# Reshaping a nanobody against an ABM domain-containing protein

The surface that this nanobody covered was a mixture of helix, strand and loop, with hydrophobic side chains set among polar and acidic ones. It belonged to an ABM domain-containing protein from Actinomycetes. All structures and binding outcomes described here were computed predictions, not measurements.

Target sequence: MSYCAEIVRFTLADSDVDTFLARRQDAIKEVKAAHPKLWSVPMCSRRADGRWVDVWIYETEEAAKTANADAANLPKFLAMVELLDNLDIEATHMPAGAVSPL

Starting nanobody: QVQLQESGGGLVQAGGSLRLSCTTSGFTRNLYYMSWFRQAPGEEREFVGEIQGFSGYTRYADSVKGRFTISRDNAKNTFYLQMNSLKTEDTAVYYCARRLLTLLDPYNPANYDPWGQGTQVTVSS

In silico complex, binder last:
Amino acid sequence: MSYCAEIVRFTLADSDVDTFLARRQDAIKEVKAAHPKLWSVPMCSRRADGRWVDVWIYETEEAAKTANADAANLPKFLAMVELLDNLDIEATHMPAGAVSPL
Amino acid sequence: QVQLQESGGGLVQAGGSLRLSCTTSGFTRNLYYMSWFRQAPGEEREFVGEIQGFSGYTRYADSVKGRFTISRDNAKNTFYLQMNSLKTEDTAVYYCARRLLTLLDPYNPANYDPWGQGTQVTVSS
Repeated sequence: MSYCAEIVRFTLADSDVDTFLARRQDAIKEVKAAHPKLWSVPMCSRRADGRWVDVWIYETEEAAKTANADAANLPKFLAMVELLDNLDIEATHMPAGAVSPL
Repeated sequence: QVQLQESGGGLVQAGGSLRLSCTTSGFTRNLYYMSWFRQAPGEEREFVGEIQGFSGYTRYADSVKGRFTISRDNAKNTFYLQMNSLKTEDTAVYYCARRLLTLLDPYNPANYDPWGQGTQVTVSS
């Protein structure tokens, strides 16, 4: 079994950070409700160079594709993404053995 | 002002390969699909395939699936159509076009703005 970990990169104005984080919480709830195979959203971090990394993990690559194809029907998700520039998603395959809860 | 420009068209023998480029300018957001269409003389524009801007996921028309690949080079603001195993029926003017994410029907040309000017691909036997 292999999860799909989507590595999400973007830029975000410092003045929008609080608004983005609030919209992100709503977007996570919306996506989870519509796409229950959203498995985990474990982090969202700003790099030293100011760019951001967010990680959204789906149970399968197909679940990730399905959720992304549905994005136009997800207004909370769209409201979150409206704040972002240079948005890029890299789909990766995360083996079940790479899950390492502490 | 969002602009698109195709390049890379030309004459190629059947069974050959060709890569088309679509250079973009004025794009500040990734909430769109970039699509390739083609139009043979006397025909309507035919959907070839698309790539979702922010996720990189692709979809293809059945007639080209397995032979054509769409990709993106974010550093060069360029999308590509790699065409392999070309057939004479692939002869057409190829267009790139943008569809905003909220316009749900990929097959309707009215959902696309802007369009590129087109580049001719001719596949000889």

Residues are numbered sequentially along each chain, not by an antibody convention. In the starting model, all three of the binder's recognition loops (CDRs) reached the target. CDR1 lay against Val81, Glu82 and Leu87, CDR2 met Glu6, Lys65, Asn68, Leu87, Ile89 and Ala91, and CDR3 touched Ala71. Each round mutated the working design, the best obtained so far, and was judged against it.

## Round 1: G53A/G56D/L101I

The binder's Gly53 and Gly56, in CDR2, had no lasting target contact, while Leu101, in CDR3, rested on target Ala71. The combination was predicted to be helpful and became the working design.

Ile101 kept the contact with Ala71, Asp56 grazed target Ile89, and Ala53 stayed off the target. Replacing two flexible glycines may have steadied CDR2, although no single mutation could be credited.

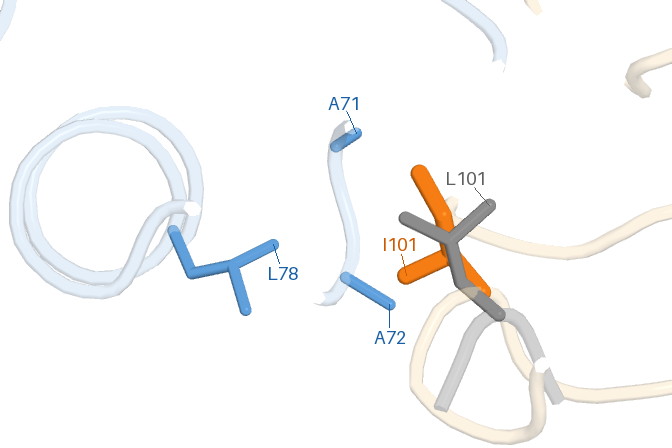
L101I beside target Ala71, Ala72 and Leu78, with the old side chain in gray, the new one in orange and target residues in blue. Each close-up shows one of several predicted models, with close polar atoms joined by dashes; a bond that most other predictions lack is treated as absent in the text.

## Round 2: F54K/T102K

Binder Phe54, in CDR2, lay against target Leu87 and Ile89 and shared a backbone hydrogen bond with the latter. Thr102, in CDR3, brushed target Ala72 and Leu78. The calculation strongly disfavored the pair, which was dropped.

The variant could not be placed reliably on the target. A charged lysine would plausibly suit the hydrophobic patch less well than an aromatic ring, but the second lysine may also have contributed.

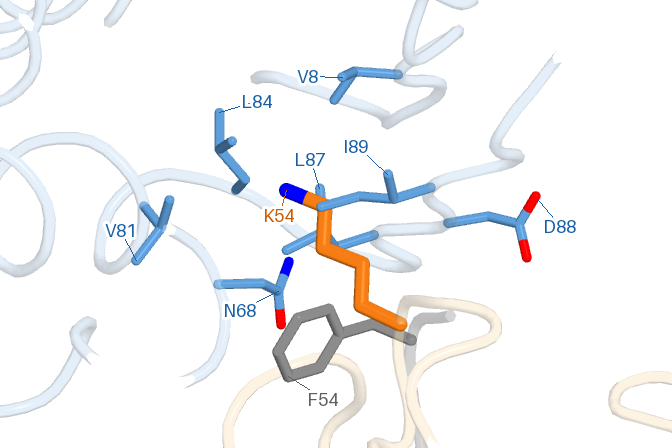
F54K, overlaid on the earlier pose, near target Leu87, Asp88 and Ile89.

## Round 3: R29Y/Q52T

In CDR1, Arg29 hydrogen-bonded to the backbone of target Glu82 and Leu84 and formed a salt bridge with Asp85. Gln52, in CDR2, only skimmed target Asn68. The variant was expected to be a much weaker binder and was set aside.

No trustworthy binding arrangement emerged. Tyrosine lacks the positive charge that complemented Asp85, a possible cause that could not be separated from the change at position 52.

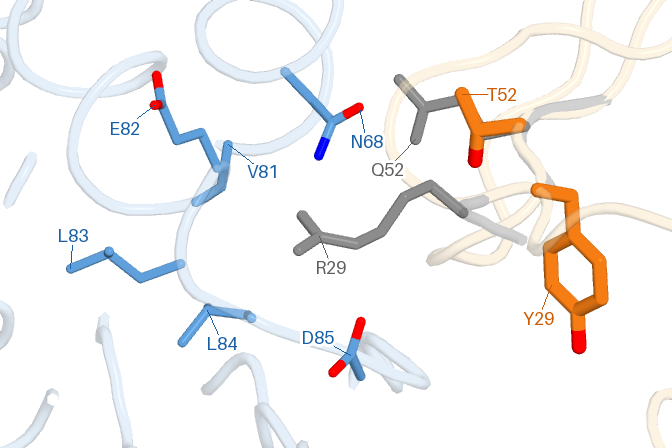
R29Y/Q52T, overlaid on the earlier pose, with target Asn68, Glu82, Leu84 and Asp85.

## Round 4: Q52D/I101L/Y107V

Binder Gln52 lightly touched target Asn68, Ile101 sat against target Ala71, and Tyr107, in CDR3, had no persistent contact. Together the mutations were predicted to be very harmful, and none was kept.

The complex was too uncertain for contacts to explain the result. Adding an aspartate against a partly acidic surface was one possible liability.

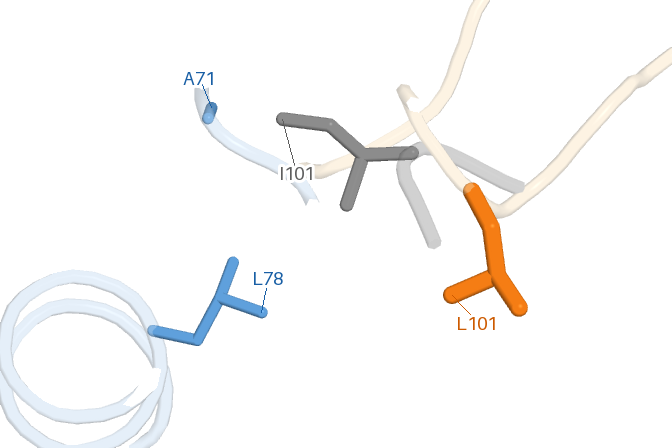
I101L, superposed on the earlier pose, next to target Ala71 and Leu78.

## Round 5: Y57F/L104W

At this stage Tyr57, in CDR2, made only glancing contact with target Lys65, and Leu104, in CDR3, leaned on target Ala72. The pair was heavily disfavored by the calculation, so the working design stood.

The model found no dependable orientation. Either the missing hydroxyl, which had bonded to target Glu6 in the starting complex, or the bulk of tryptophan might have been responsible.

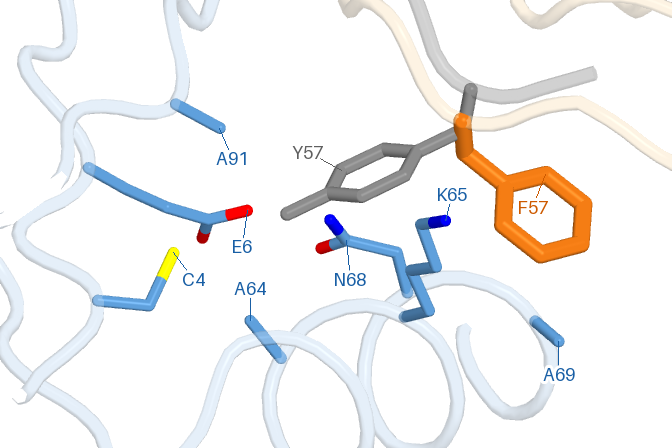
Y57F among target Glu6, Lys65, Asn68 and Ala91.

## Round 6: Q52A/I101V/T102P

Binder Ile101 contacted target Ala71, whereas Gln52 just reached target Asn68 and Thr102 grazed target Ala72 and Leu78. A far weaker binder was predicted, and the variant was discarded.

Its position on the target was unresolved. Valine shortens a side chain and proline restricts the backbone, so these adjacent mutations may have disturbed the fit of CDR3.

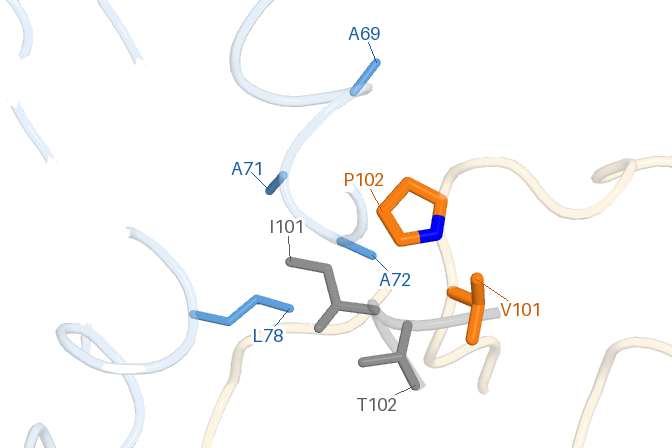
I101V/T102P beside target Ala71, Ala72 and Leu78.

## Round 7: N30F/F54K/Y57T

Asn30, in CDR1, lay against target Leu87 and hydrogen-bonded to its backbone. Binder Phe54 covered target Leu87 and Ile89, and Tyr57 brushed target Lys65. The set was predicted to be severely harmful and was not retained.

No reliable complex resulted. Two of the mutations altered partners of Leu87, which suggested, without proving, that this patch mattered.

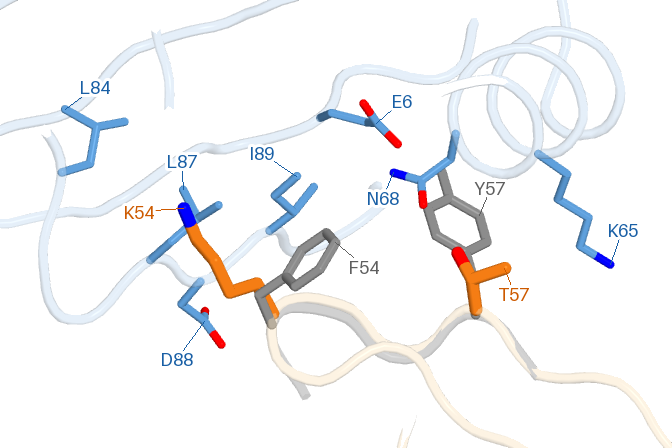
F54K/Y57T, overlaid on the earlier pose, with target Glu6, Lys65, Leu87 and Ile89.

## Round 8: R29A/Q52T

Binder Arg29 engaged target Glu82, Leu84 and Asp85, while Gln52 made marginal contact with target Asn68. The calculation strongly disfavored this variant, leaving the working design unchanged.

The binding geometry was uncertain. Since small alanine fared like large tyrosine, loss of arginine's interactions seemed likelier than crowding, but Q52T accompanied both and could also explain both results.

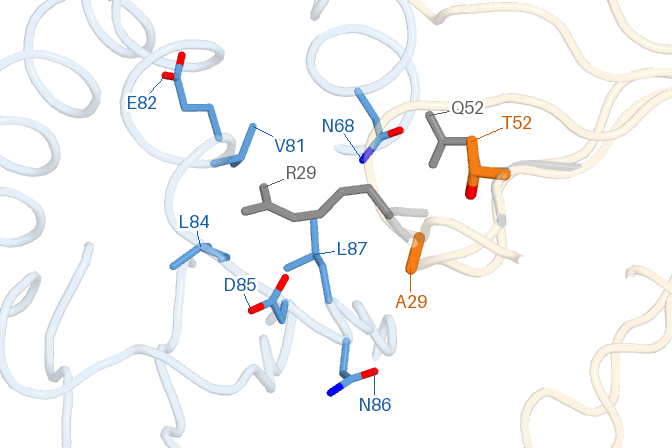
R29A/Q52T, superposed on the earlier pose, near target Asn68, Glu82, Leu84 and Asp85.

## Round 9: R29I/T102K

Binder Arg29, the partner of target Asp85, was mutated along with Thr102, which skimmed target Ala72 and Leu78. The result was expected to bind much more weakly and was abandoned.

The model could not settle on a placement. Arginine had now been removed without Q52T, strengthening the case for its importance, although T102K remained a competing explanation.

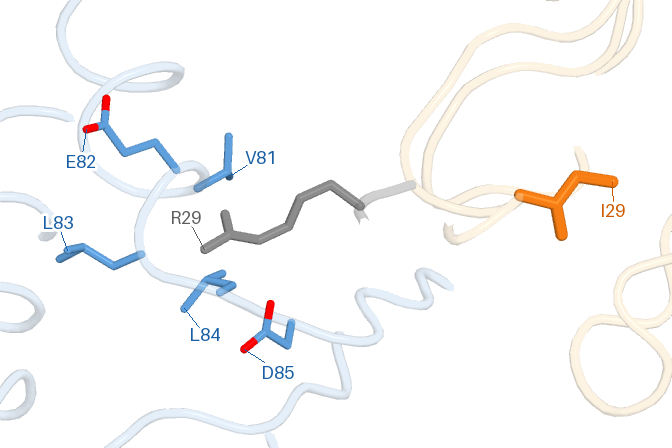
R29I, overlaid on the earlier pose, beside target Glu82, Leu84 and Asp85.

## Round 10: L100P/Y107V

Neither Leu100 nor Tyr107, both in CDR3, had any sustained contact with the target. The pair was strongly favored by the calculation and entered the working design.

The new residues also stayed off the target, but contacts shifted elsewhere. Binder Tyr33 gained a hydrogen bond to the backbone of target Asn68, Tyr57 settled against target Ala91, and the backbone of Thr58 bonded to target Lys65. Binder Ile101 lost its contact with Ala71. The mutations probably acted indirectly, perhaps by reshaping CDR3 and letting the nanobody seat differently. Y107V had also appeared in round 4, a reminder that a combination's outcome need not describe each member.

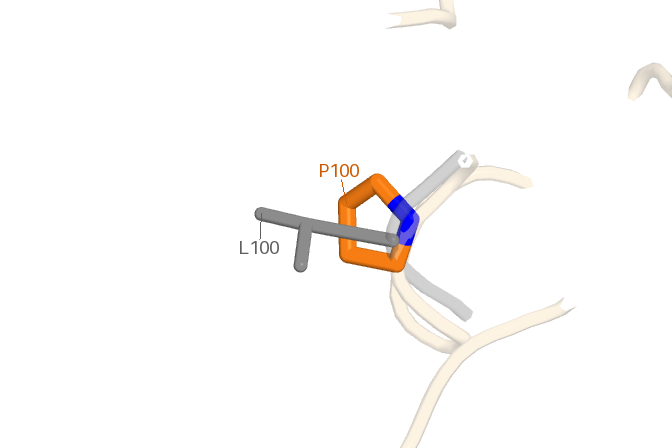
L100P, with no target residue near enough to be drawn.

## Round 11: Q52P/L104N

Binder Gln52 still grazed target Asn68, and Leu104 rested on target Ala72. This variant was expected to be a stronger binder and became the working design.

Pro52 made no lasting target contact. Asn104 stayed against Ala72 and added a hydrogen bond to target Asn73, which a leucine side chain cannot form. That bond, a stiffer CDR2, or both could account for the gain. Glutamine at position 52 was evidently dispensable in this background.

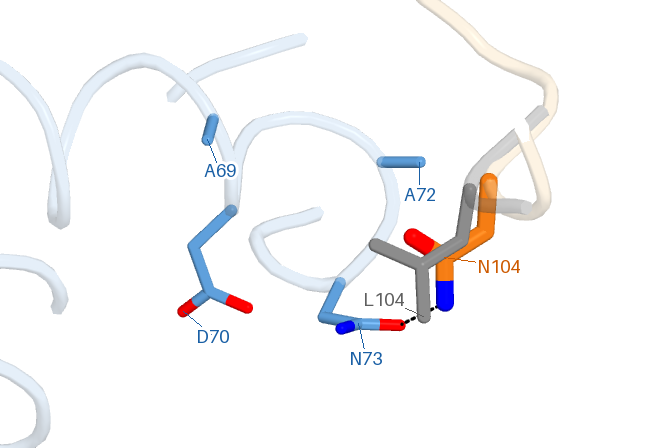
L104N next to target Ala72 and Asn73.

## Round 12: F54K/I101W

Binder Phe54 retained its packing against target Leu87 and Ile89 and its backbone bond to Ile89. Ile101 now lay against target Ala71 and Leu78. The mutations were predicted to be very harmful and were rejected.

No credible binding mode was found. Tryptophan may have crowded the target's helices, but every variant carrying Lys54 had fared similarly, pointing toward a need for hydrophobic packing there.

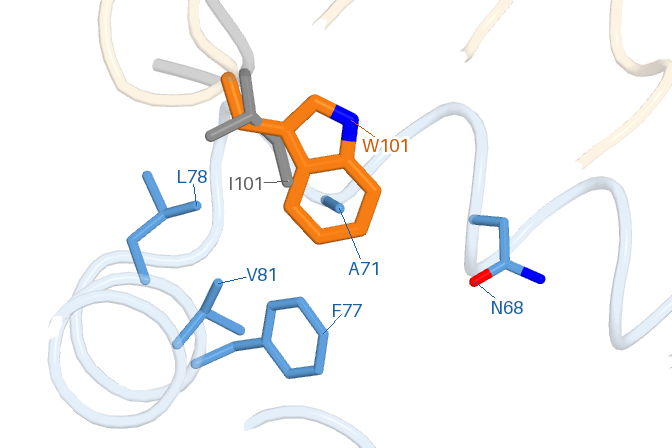
I101W among target Ala71, Phe77, Leu78 and Val81.

## Round 13: Y57K/L103H

By now binder Tyr57 hydrogen-bonded to target Glu6 and nestled among Glu6, Lys65, Asn68 and Ala91. Leu103, in CDR3, lightly touched target Ala72. The calculation strongly disfavored the pair, and it was not adopted.

The nanobody took a different orientation, with Lys57 against target Leu83, Leu84 and Asp85 and His103 off the target. Losing the tyrosine may have released an anchor for the earlier orientation.

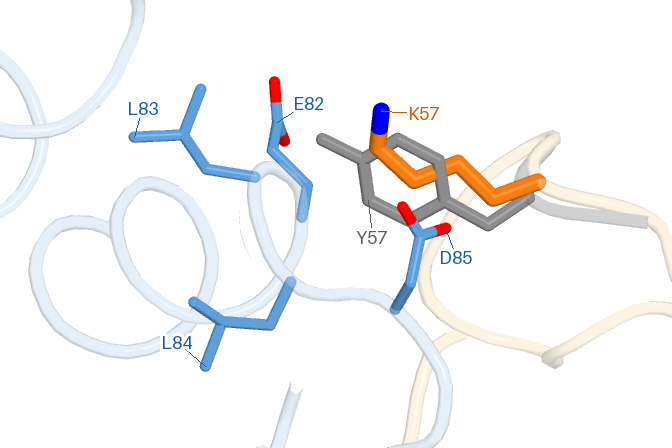
Y57K near target Leu83, Leu84 and Asp85, with the earlier binder superposed on the variant's pose.

## Round 14: R29Y/N30Q

Binder Arg29 bonded to the backbone of target Glu82 and Leu84 and paired with Asp85, while Asn30 touched target Leu87 and bonded to its backbone. The variant was expected to be a weaker binder and was passed over.

Neither new residue held a target contact, and binder Asn104 lost its bond to target Asn73. Hydrogen bonds demand precise geometry, so even glutamine, one carbon longer than asparagine, may have been a poor substitute.

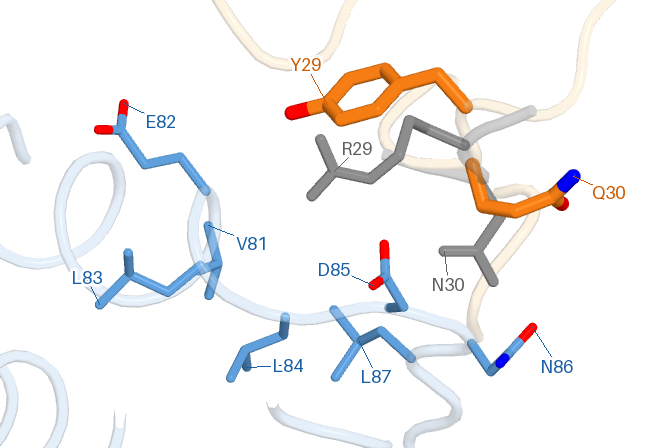
R29Y/N30Q beside target Glu82, Leu84, Asp85 and Leu87.

## Round 15: Y57M/T102I

Binder Tyr57 bonded to target Glu6 and contacted Lys65, Asn68 and Ala91, while Thr102 pressed against target Leu78. The pair was predicted to be highly harmful, so the working design was retained.

Ile102 still met Leu78. Met57 touched target Ala64, Lys65 and Asn68 but not Glu6 or Ala91. These losses made position 57 the likelier cause, since methionine offers neither a ring nor a hydroxyl.

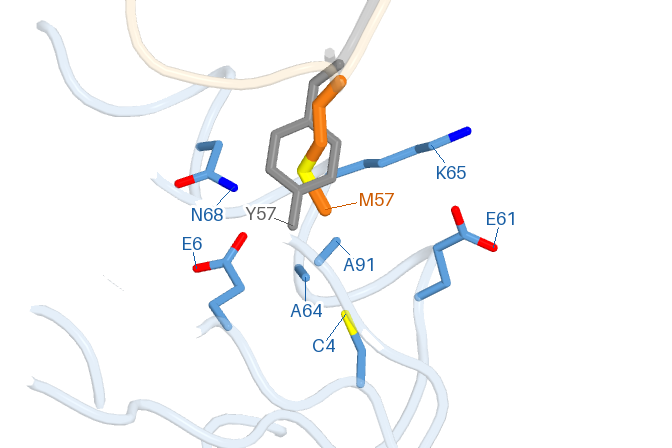
Y57M with target Glu6, Ala64, Lys65, Asn68 and Ala91.

## Round 16: I101L/N104K

Binder Ile101 contacted target Ala71 and Leu78, and Asn104 touched target Ala72 while bonding to Asn73. The mutations were predicted to be harmless but brought no clear gain, and were not carried forward.

Leu101 kept both contacts, and Lys104 lay against Ala72 and Asn73, preserving the hydrogen bond. Each replacement apparently supplied the chemistry that its position needed.

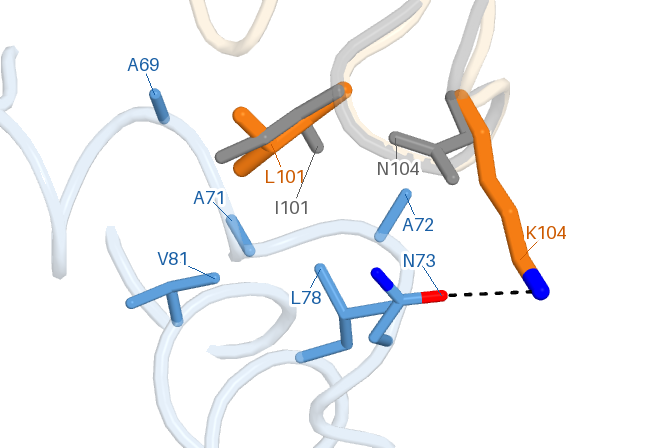
I101L/N104K near target Ala71, Ala72, Asn73 and Leu78.

## Round 17: F54E/Y57F

Binder Phe54 covered target Leu87 and Ile89, and Tyr57 combined broad packing with its bond to target Glu6. The variant was strongly disfavored by the calculation and was dropped.

It had no reliable placement. Glutamate would put a negative charge on a hydrophobic patch near target Asp88, and phenylalanine lacks a hydroxyl for Glu6. Either could have been costly.

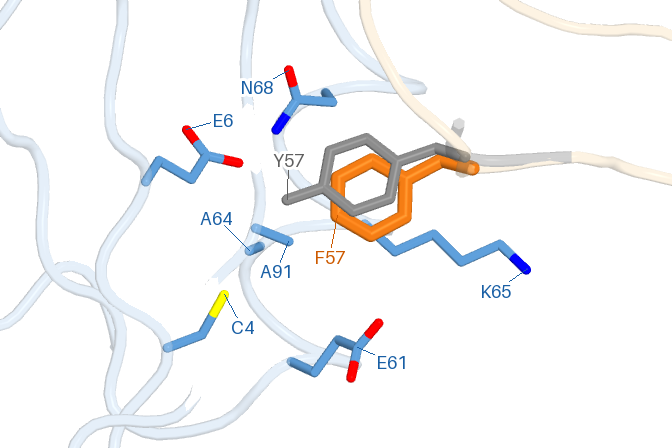
Y57F, overlaid on the earlier pose, among target Glu6, Lys65, Asn68 and Ala91.

## The final design

The best design was that of round 11, carrying Q52P/G53A/G56D/L100P/L101I/L104N/Y107V. It was expected to be a much stronger binder than the starting nanobody, and its interface was modelled with confidence.

Final sequence: QVQLQESGGGLVQAGGSLRLSCTTSGFTRNLYYMSWFRQAPGEEREFVGEIPAFSDYTRYADSVKGRFTISRDNAKNTFYLQMNSLKTEDTAVYYCARRPITLNDPVNPANYDPWGQGTQVTVSS

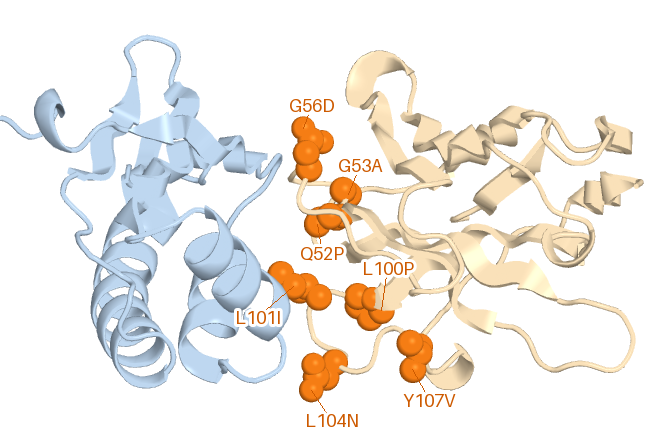
The final complex, with the target in pale blue, the binder in pale orange and side chains that differ from the start as orange spheres.

## What this target wants from a binder

The predictions favored two aromatic anchors in CDR2: Phe54 on target Leu87 and Ile89, and Tyr57 among target Lys65, Asn68 and Ala91 with a hydrogen bond to Glu6. In CDR1 they favored positively charged Arg29 for target Asp85 and the nearby backbone, and the short amide of Asn30 for the backbone of target Leu87. In the final model, framework Arg72 added a salt bridge with target Asp88.

In CDR3, the calculation accepted isoleucine or leucine at position 101, against target Ala71 and Leu78, and a hydrogen-bonding asparagine or lysine at 104, facing target Asn73. Every favored combination also changed residues with little or no target contact, suggesting that loop shape mattered too.

The predictions argued against charge at binder position 54, replacement of Arg29, Asn30 or Tyr57, and, less certainly, tryptophan at 101 or 104 and lysine or proline at 102. Because mutations always came in groups, these assignments remain inferences. Overall, the calculation favored keeping the anchors and adjusting the loops around them.